Mutational analysis of a minibinder against a Leptolyngbyaceae HPt domain

The target is an HPt domain-containing protein from Leptolyngbyaceae. HPt (histidine phosphotransfer) domains typically relay phosphoryl groups in two-component signaling.

Target sequence: MLKSHVPTSSDFDWRQLNQLAGEDPDFATELLTIFLADADASLSRIEDAIAAQNSQSIADIAHSLRGASANVGAKALAAVACQLEQAASQDRLSGALKLLQQLHLHCQNVHRQLKLRLSNRL

The site is mostly helical. It combines nonpolar target residues (L20, F27, L31, I34, F35, L65, A68), acidic ones (D24, D26, E30, D38, D60) and the surface around H63, S64 and N71. The starting binder has 70 residues and meets the site mainly with its second and third helices.

Starting binder sequence: MSKSLKEQLKEALEIIKKTPDPEYAAAVVIALLFELGAMDPPSPDAEEIEEIAAEIMEVVIKQRKEAKKK

The two are predicted to dock like this:
Amino acid sequence: MLKSHVPTSSDFDWRQLNQLAGEDPDFATELLTIFLADADASLSRIEDAIAAQNSQSIADIAHSLRGASANVGAKALAAVACQLEQAASQDRLSGALKLLQQLHLHCQNVHRQLKLRLSNRL
Amino acid sequence: MSKSLKEQLKEALEIIKKTPDPEYAAAVVIALLFELGAMDPPSPDAEEIEEIAAEIMEVVIKQRKEAKKK
């Protein structure tokens, strides 16, 4: 069954990434690759901040991740990062690990989309 | 006194213009996106920083178009 809801608005906005890259598909791929590496590092920093119960660090890292995710078109990542930022700003960390798990799943999905894109070019 | 984001971006723009390097340029663009996200709400320098960021994007895209003509 073809996914009629291929992520144009709900999961990942490829049009937004392509516009950022000036309609250069190789540049879009390079930008997404670097973004994912930096996003993965942010998730590791969030995990450490959760373990330290450092609500301010969680909020700050999530805020930056939300902004970068939104700009590259990673809408689902941005939405979960926003939830984590809000929870941490209110010093409500009881669900933070579950939100971090959701961030990991969305990052894995974006990694998979990148791998598919690279496979079509080889 | 440490360098401001504005000064760092001006320096990055000059490096990109003088010594085109696709990996460096892409890394600068992504670092920009994380830093611009951290500036919500905007600082007093936000408008100037966004103008420099737009120029970086224009230069990088132009350089990539020129490289594809090889």

All structures and binding outcomes described here come from computation, not measurement. Each design is compared with the parent, the best binder up to that point. Mutations always refer to the binder.

The first design carries D40->E, in a loop where the aspartate rests against target H63 and forms a salt bridge with R66. The mutation is predicted to be neutral and is not kept. The glutamate makes no lasting target contact, which suggests that the original salt bridge contributes little.

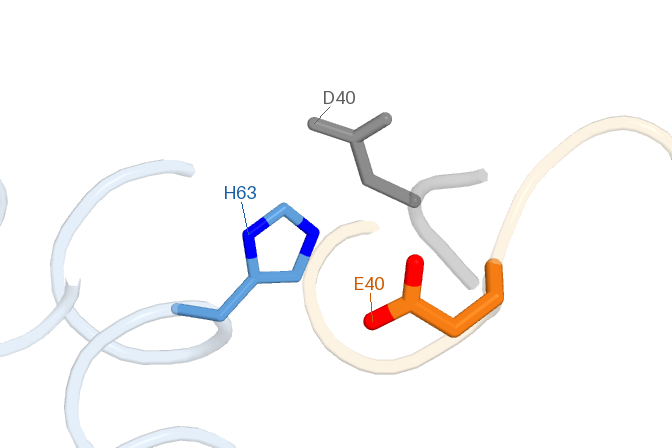
D40->E near target H63, with the old binder laid onto the new pose; in the close-ups, old side chains are gray, new ones orange and target residues blue. These views use one predicted model apiece and draw its polar contacts as dashes; the text counts only contacts that most of the models share.

I30->V shortens a helix 2 side chain that lies against target L31, I34 and F35. This design is a better predicted binder and becomes the parent. Valine keeps the same partners, and binder L33 now reaches target L20. Removing a methyl group may let the helix settle more comfortably against this nonpolar patch.

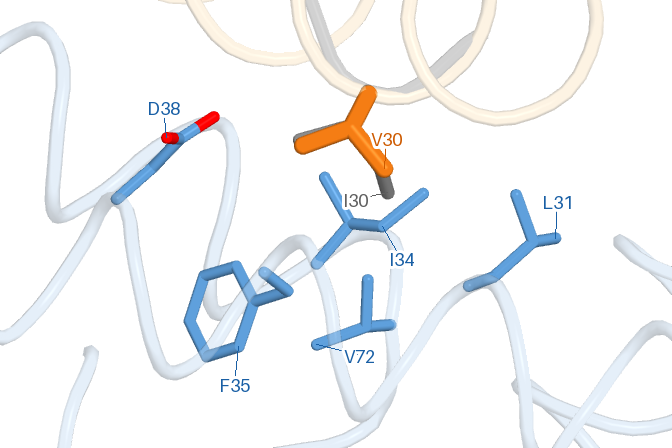
I30->V with target L31, I34, F35, D38 and V72.

A38->G removes a methyl group in helix 2 that only grazes target H63 and S64. The design ranks level with the parent, so alanine stays. Glycine is similarly peripheral, and binder D40 loses its contact with H63 at no evident cost.

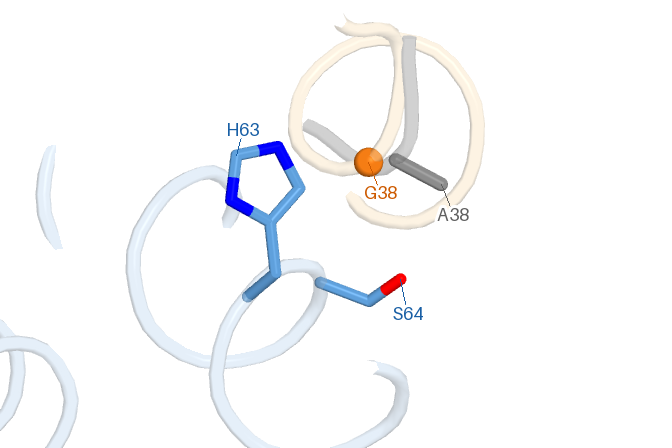
A38->G with target H63 and S64.

In helix 3, R64->K replaces an arginine that forms salt bridges with target D24 and E30 and lies against F27. The predicted effect is strongly negative, and the parent is unchanged. Lysine still touches D24 and F27, but the salt bridges are gone. Contacts also shift elsewhere: binder A26 meets target E30, binder V30 meets target D38, and binder D40 leaves H63. Positive charge alone seems insufficient, probably because arginine's broad guanidinium group can span carboxylates that the lysine amine cannot.

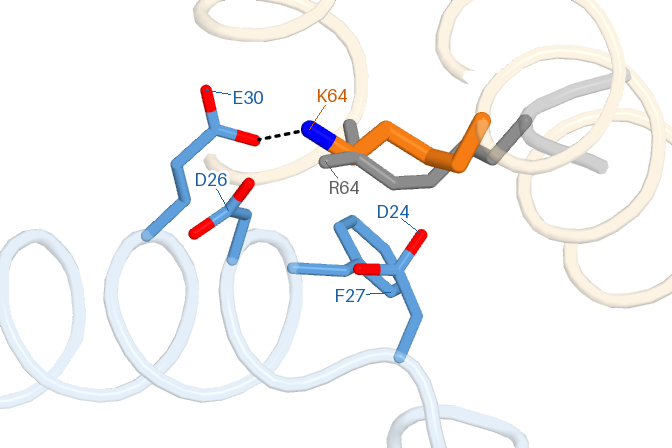
R64->K with target D24, D26, F27 and E30.

A38->G/K65->R pairs the glycine substitution with a change in helix 3. In the parent, A38 is at the edge of target H63 and S64, and K65 skims target G22. The combination is predicted to be neutral and is set aside. G38 makes a backbone hydrogen bond to H63 while binder D40 loses contact with it, and R65 remains marginal.

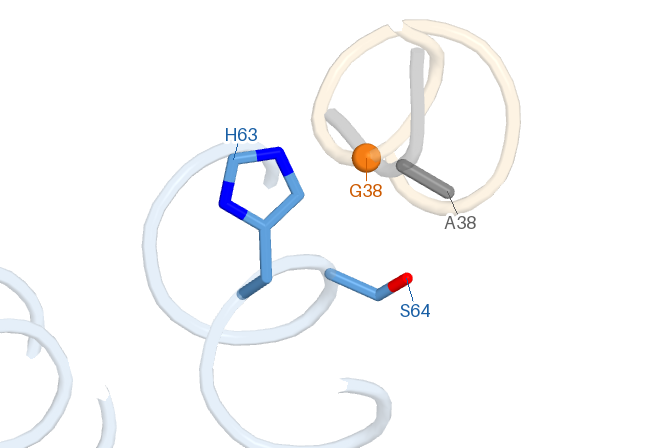
A38->G, from the double mutant, with target H63 and S64.

V60->Y/K68->R alters helix 3, where V60 sits against target F27 and K68 forms a salt bridge with target D24. The result is a much poorer predicted binder and is discarded. Its pose is too uncertain for contacts to be assigned. Tyrosine may be too bulky beside F27, but neither mutation is tested alone, so the cause is unresolved.

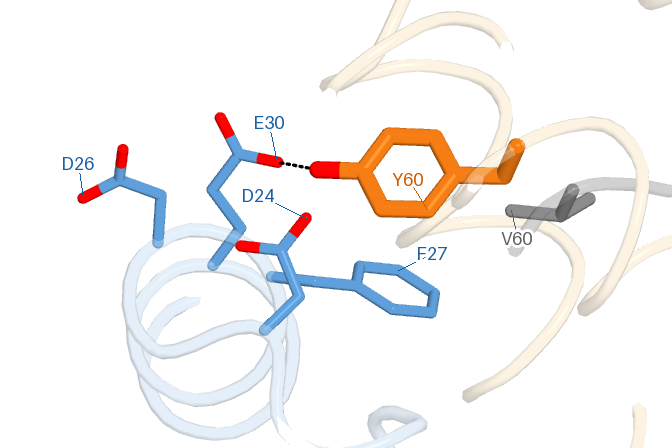
V60->Y, from the double mutant, with target D24, D26, F27 and E30.

F34->W enlarges the helix 2 aromatic residue that contacts target F35, D38, S64, L65 and A68 and makes a backbone hydrogen bond to S64. The mutation is predicted to strengthen binding and is carried forward. Tryptophan keeps those neighbors, reaches target A39 and hydrogen bonds to target D38 instead of S64. Nearby, binder L33 gives up target A68 and gains a backbone hydrogen bond to N71, while the backbone bond to H63 passes from binder G37 to A38. The indole plausibly suits this mixed pocket by offering both more nonpolar surface and an NH for the aspartate.

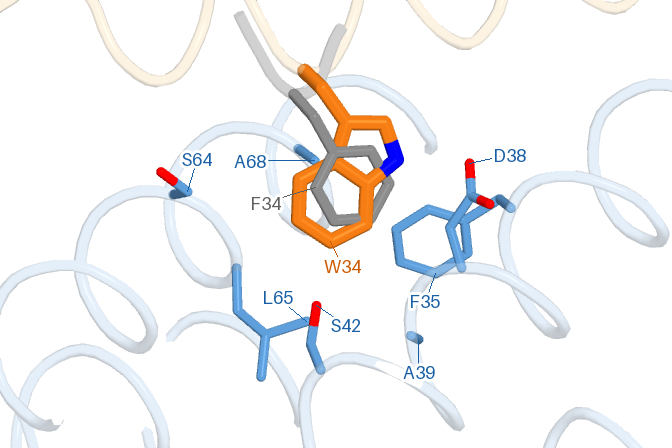
F34->W with target F35, D38, A39, S42, S64, L65 and A68.

G37->P changes a helix 2 glycine that lightly touches target H63, G67, A68 and N71. The design ranks far lower, and glycine is retained. Proline contacts G67 and makes a backbone hydrogen bond to H63, and binder V29 gains target F27. However, the hydrogen bonds from W34 to target D38 and from A38 to H63 disappear. The ring probably crowds a close approach between the proteins and may also distort the helix.

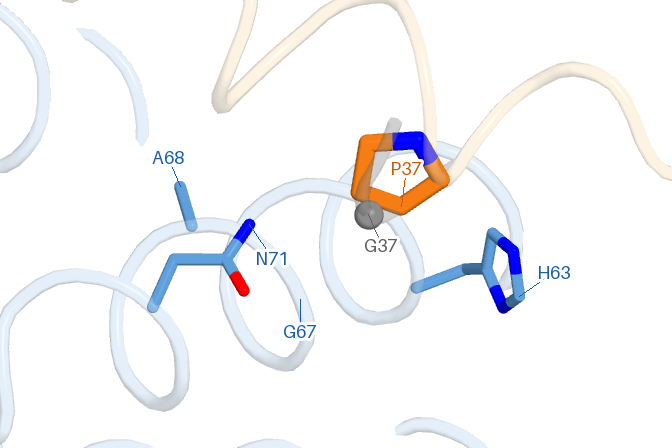
G37->P with target H63, G67, A68 and N71.

A38->M places a long side chain at the position whose backbone now hydrogen bonds to target H63. It is predicted to be deleterious and is not adopted. Methionine preserves the bond and lies against target S64, so the contacts do not explain the loss.

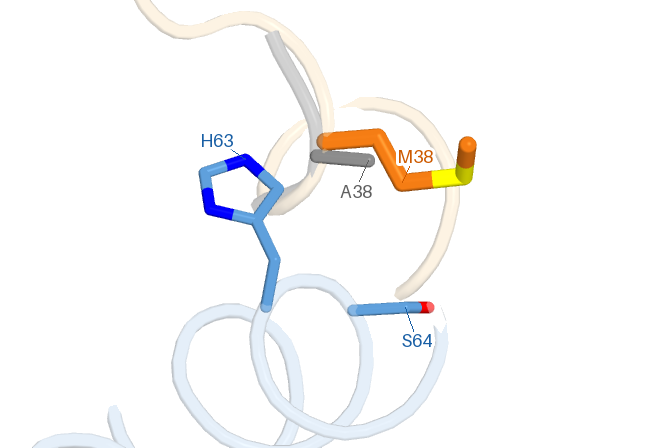
A38->M with target H63 and S64.

V30->I restores the starting residue where valine contacts target L31, I34 and F35, this time alongside binder W34. The predicted effect is large and negative, so valine stays. Isoleucine touches the same target residues. Both comparisons at this position thus favor valine, suggesting a tight size limit that the neighboring tryptophan may make stricter.

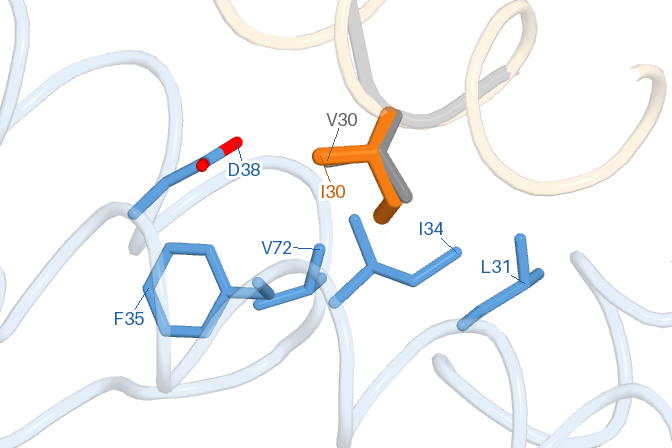
V30->I with target L31, I34, F35, D38 and V72.

A27->R/D40->R introduces arginines in helix 2, where A27 grazes target I34, and in the loop, where D40 rests against target H63. The design ranks higher and becomes the parent. R27 stays at the margin of I34, whereas R40 keeps H63 and forms a salt bridge with target D60. That bridge is a plausible explanation, as is a more positive binder facing an acidic site, but neither mutation can be credited individually.

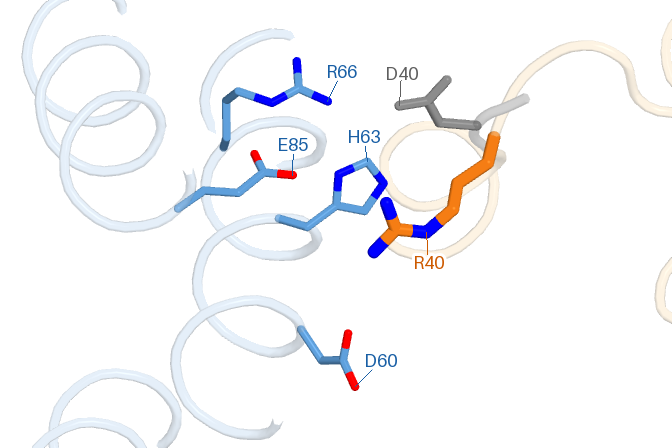
D40->R, from the double mutant, with target D60, H63, R66 and E85.

A38->N puts a polar side chain where alanine touches target S64 and makes a backbone hydrogen bond to H63. Predicted binding is essentially unchanged, and the parent stands. Asparagine keeps the bond but loses the S64 contact. Glycine, alanine and asparagine therefore all appear tolerable, and methionine may simply be too long.

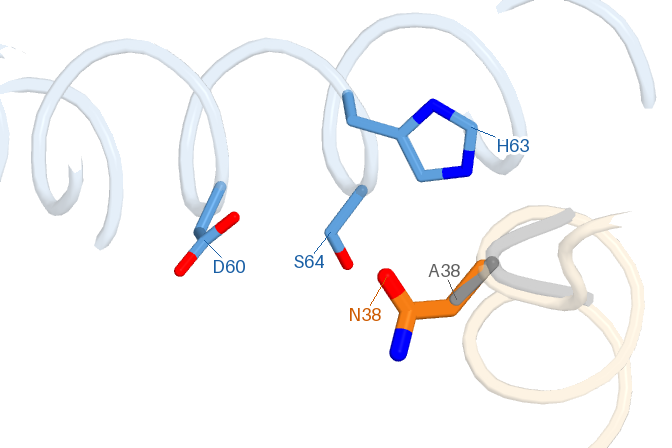
A38->N with target D60, H63 and S64.

K65->R is next made alone, at a lysine with no persistent target contact in this parent. It is predicted to be neutral and is not kept. Arginine hydrogen bonds to the backbone of target G22, but such an exposed bond may do little more than replace one to water.

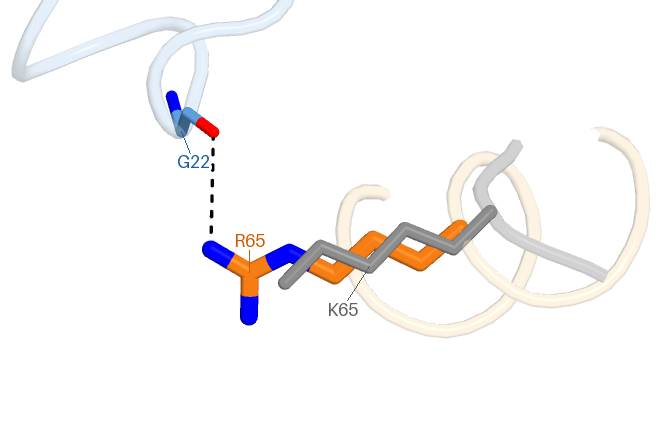
K65->R with target G22.

G37->I adds a branched side chain where glycine lies just within reach of target H63, R66, G67, A68 and N71. The mutation is predicted to weaken binding sharply and is rejected. I37 contacts H63 and G67, and both its backbone and binder R40 hydrogen bond to H63. In exchange, L33 loses its backbone bond to N71, and A38 loses its bond to H63 and its contact with S64. As with proline, added bulk seems to displace neighboring interactions.

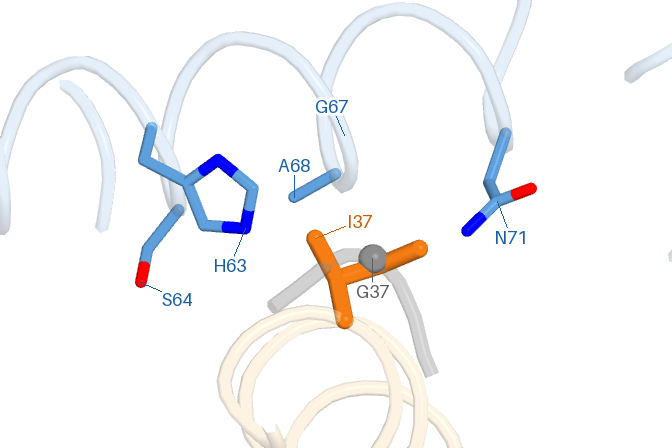
G37->I with target H63, S64, G67, A68 and N71.

S4->T/E23->K changes residues near the N-terminus and in helix 2, neither of which contacts the target consistently. The design ranks about the same as the parent and is not carried forward. T4 stays clear of the target, K23 brushes target E30, and binder A26 also meets E30. The new positive charge forms no salt bridge, which may be why it adds nothing evident.

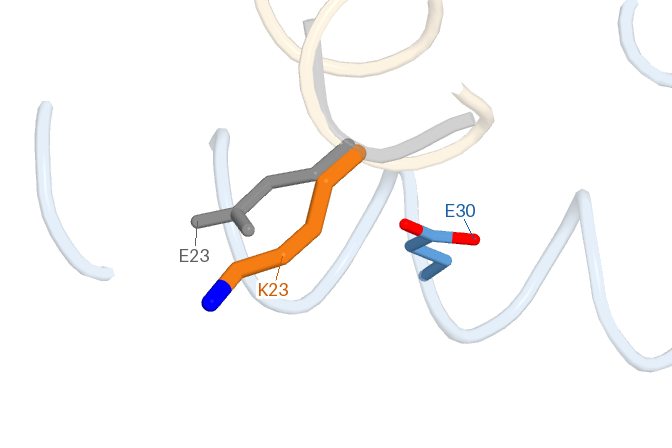
E23->K, from the double mutant, with target E30.

S2->G alters an N-terminal residue with no stable target contact. The predicted effect is negligible, and serine remains. Glycine likewise lies outside the interface, consistent with the unchanged rank.

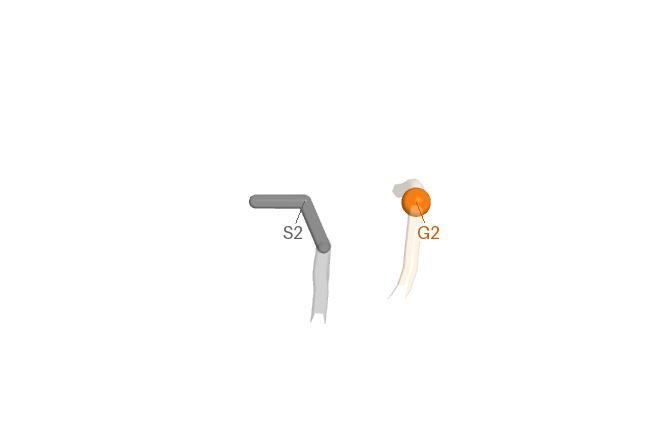
S2->G, with no target residue close enough to be drawn.

L36->Y introduces an aromatic ring in helix 2, where leucine only skims target N71. This design is a poorer predicted binder and is dropped. Tyrosine is equally marginal to N71, so target contacts give no explanation; the ring may fit less well within the binder itself.

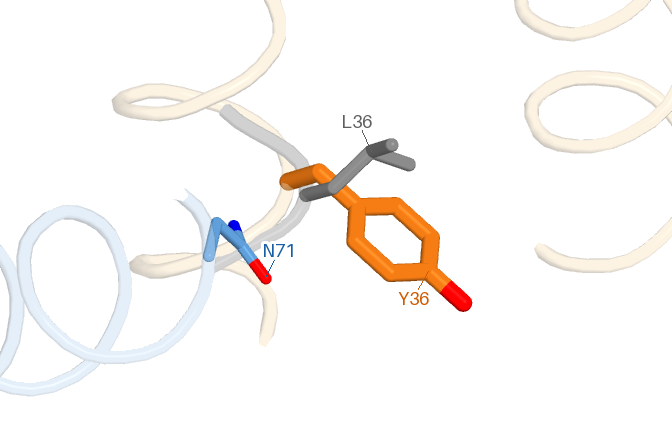
L36->Y with target N71.

V29->Q/G37->I replaces a valine lying against target L31 and the glycine bordering target H63, R66, G67, A68 and N71. The pair is predicted to be highly deleterious, and the parent is retained. No reliable pose emerges. Because G37->I alone already ranks far lower, the effect of glutamine at position 29 cannot be judged.

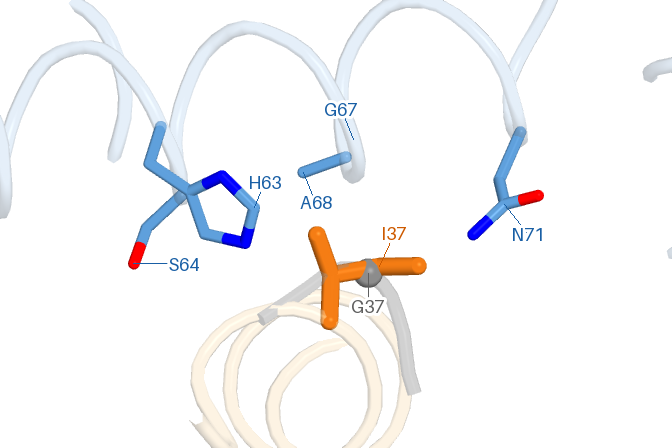
G37->I, from the double mutant, with target H63, S64, G67, A68 and N71.

M39->Q makes a loop residue polar where methionine grazes target H63. The design ranks alongside the parent and does not replace it. Glutamine has the same faint contact, suggesting that the interface depends little on this side chain.

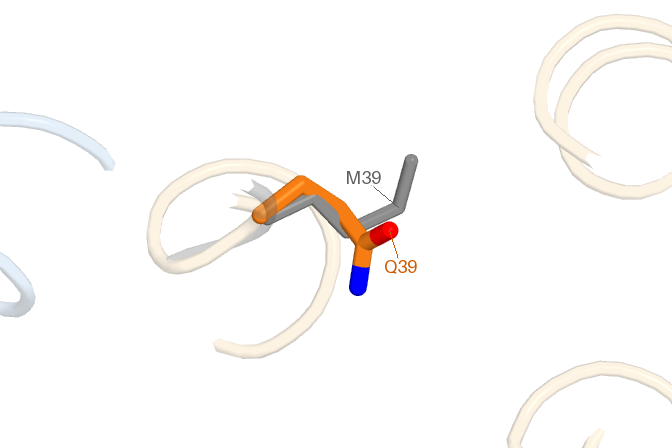
M39->Q, with no target residue close enough to be drawn.

The best design overall carries A27->R/I30->V/F34->W/D40->R. It is a far better predicted binder than the starting design, and its interface is modelled with confidence.

Final binder sequence: MSKSLKEQLKEALEIIKKTPDPEYAARVVVALLWELGAMRPPSPDAEEIEEIAAEIMEVVIKQRKEAKKK

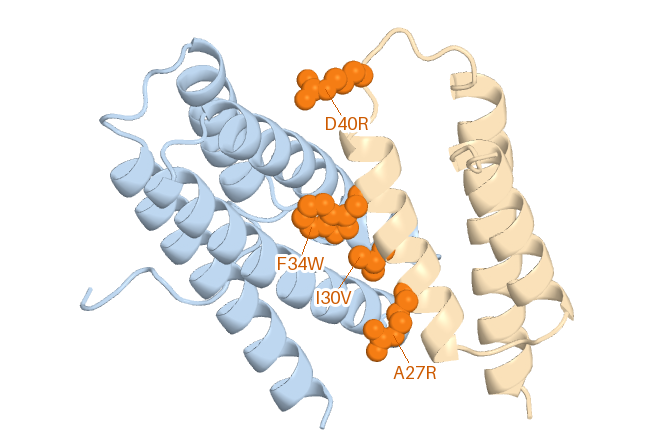
The whole final complex, with the target in pale blue, the binder in pale orange and the side chains that differ from the start as orange spheres.

The predictions favor a closely fitted, largely nonpolar face on binder helix 2. V29 and V30 cover target L31, with V30 also meeting I34 and F35, and L33 contacts target L20 and N71. Position 30 prefers valine to the larger isoleucine. Position 34 prefers tryptophan, which occupies the pocket between target F35 and L65 and hydrogen bonds to D38. Position 37 is best left as glycine, and a small or modest side chain suits position 38, whose backbone bonds to target H63.

On helix 3, binder M57, V60 and I61 cover target L20, F27, A21 and G22, although none is varied alone. Basic residues meet the target's acids: R64 pairs with D24 and E30, K68 with D24 and D26, and R40 in the loop with D60. The evidence is clearest for arginine at 64, since the arginines at 27 and 40 are favored only as a pair.

The predictions argue against lysine at 64, isoleucine at 30, proline or isoleucine at 37, methionine at 38, tyrosine at 36, and tyrosine at 60 combined with arginine at 68. The changes tried at binder positions 2, 4, 23, 39 and 65 make little predicted difference.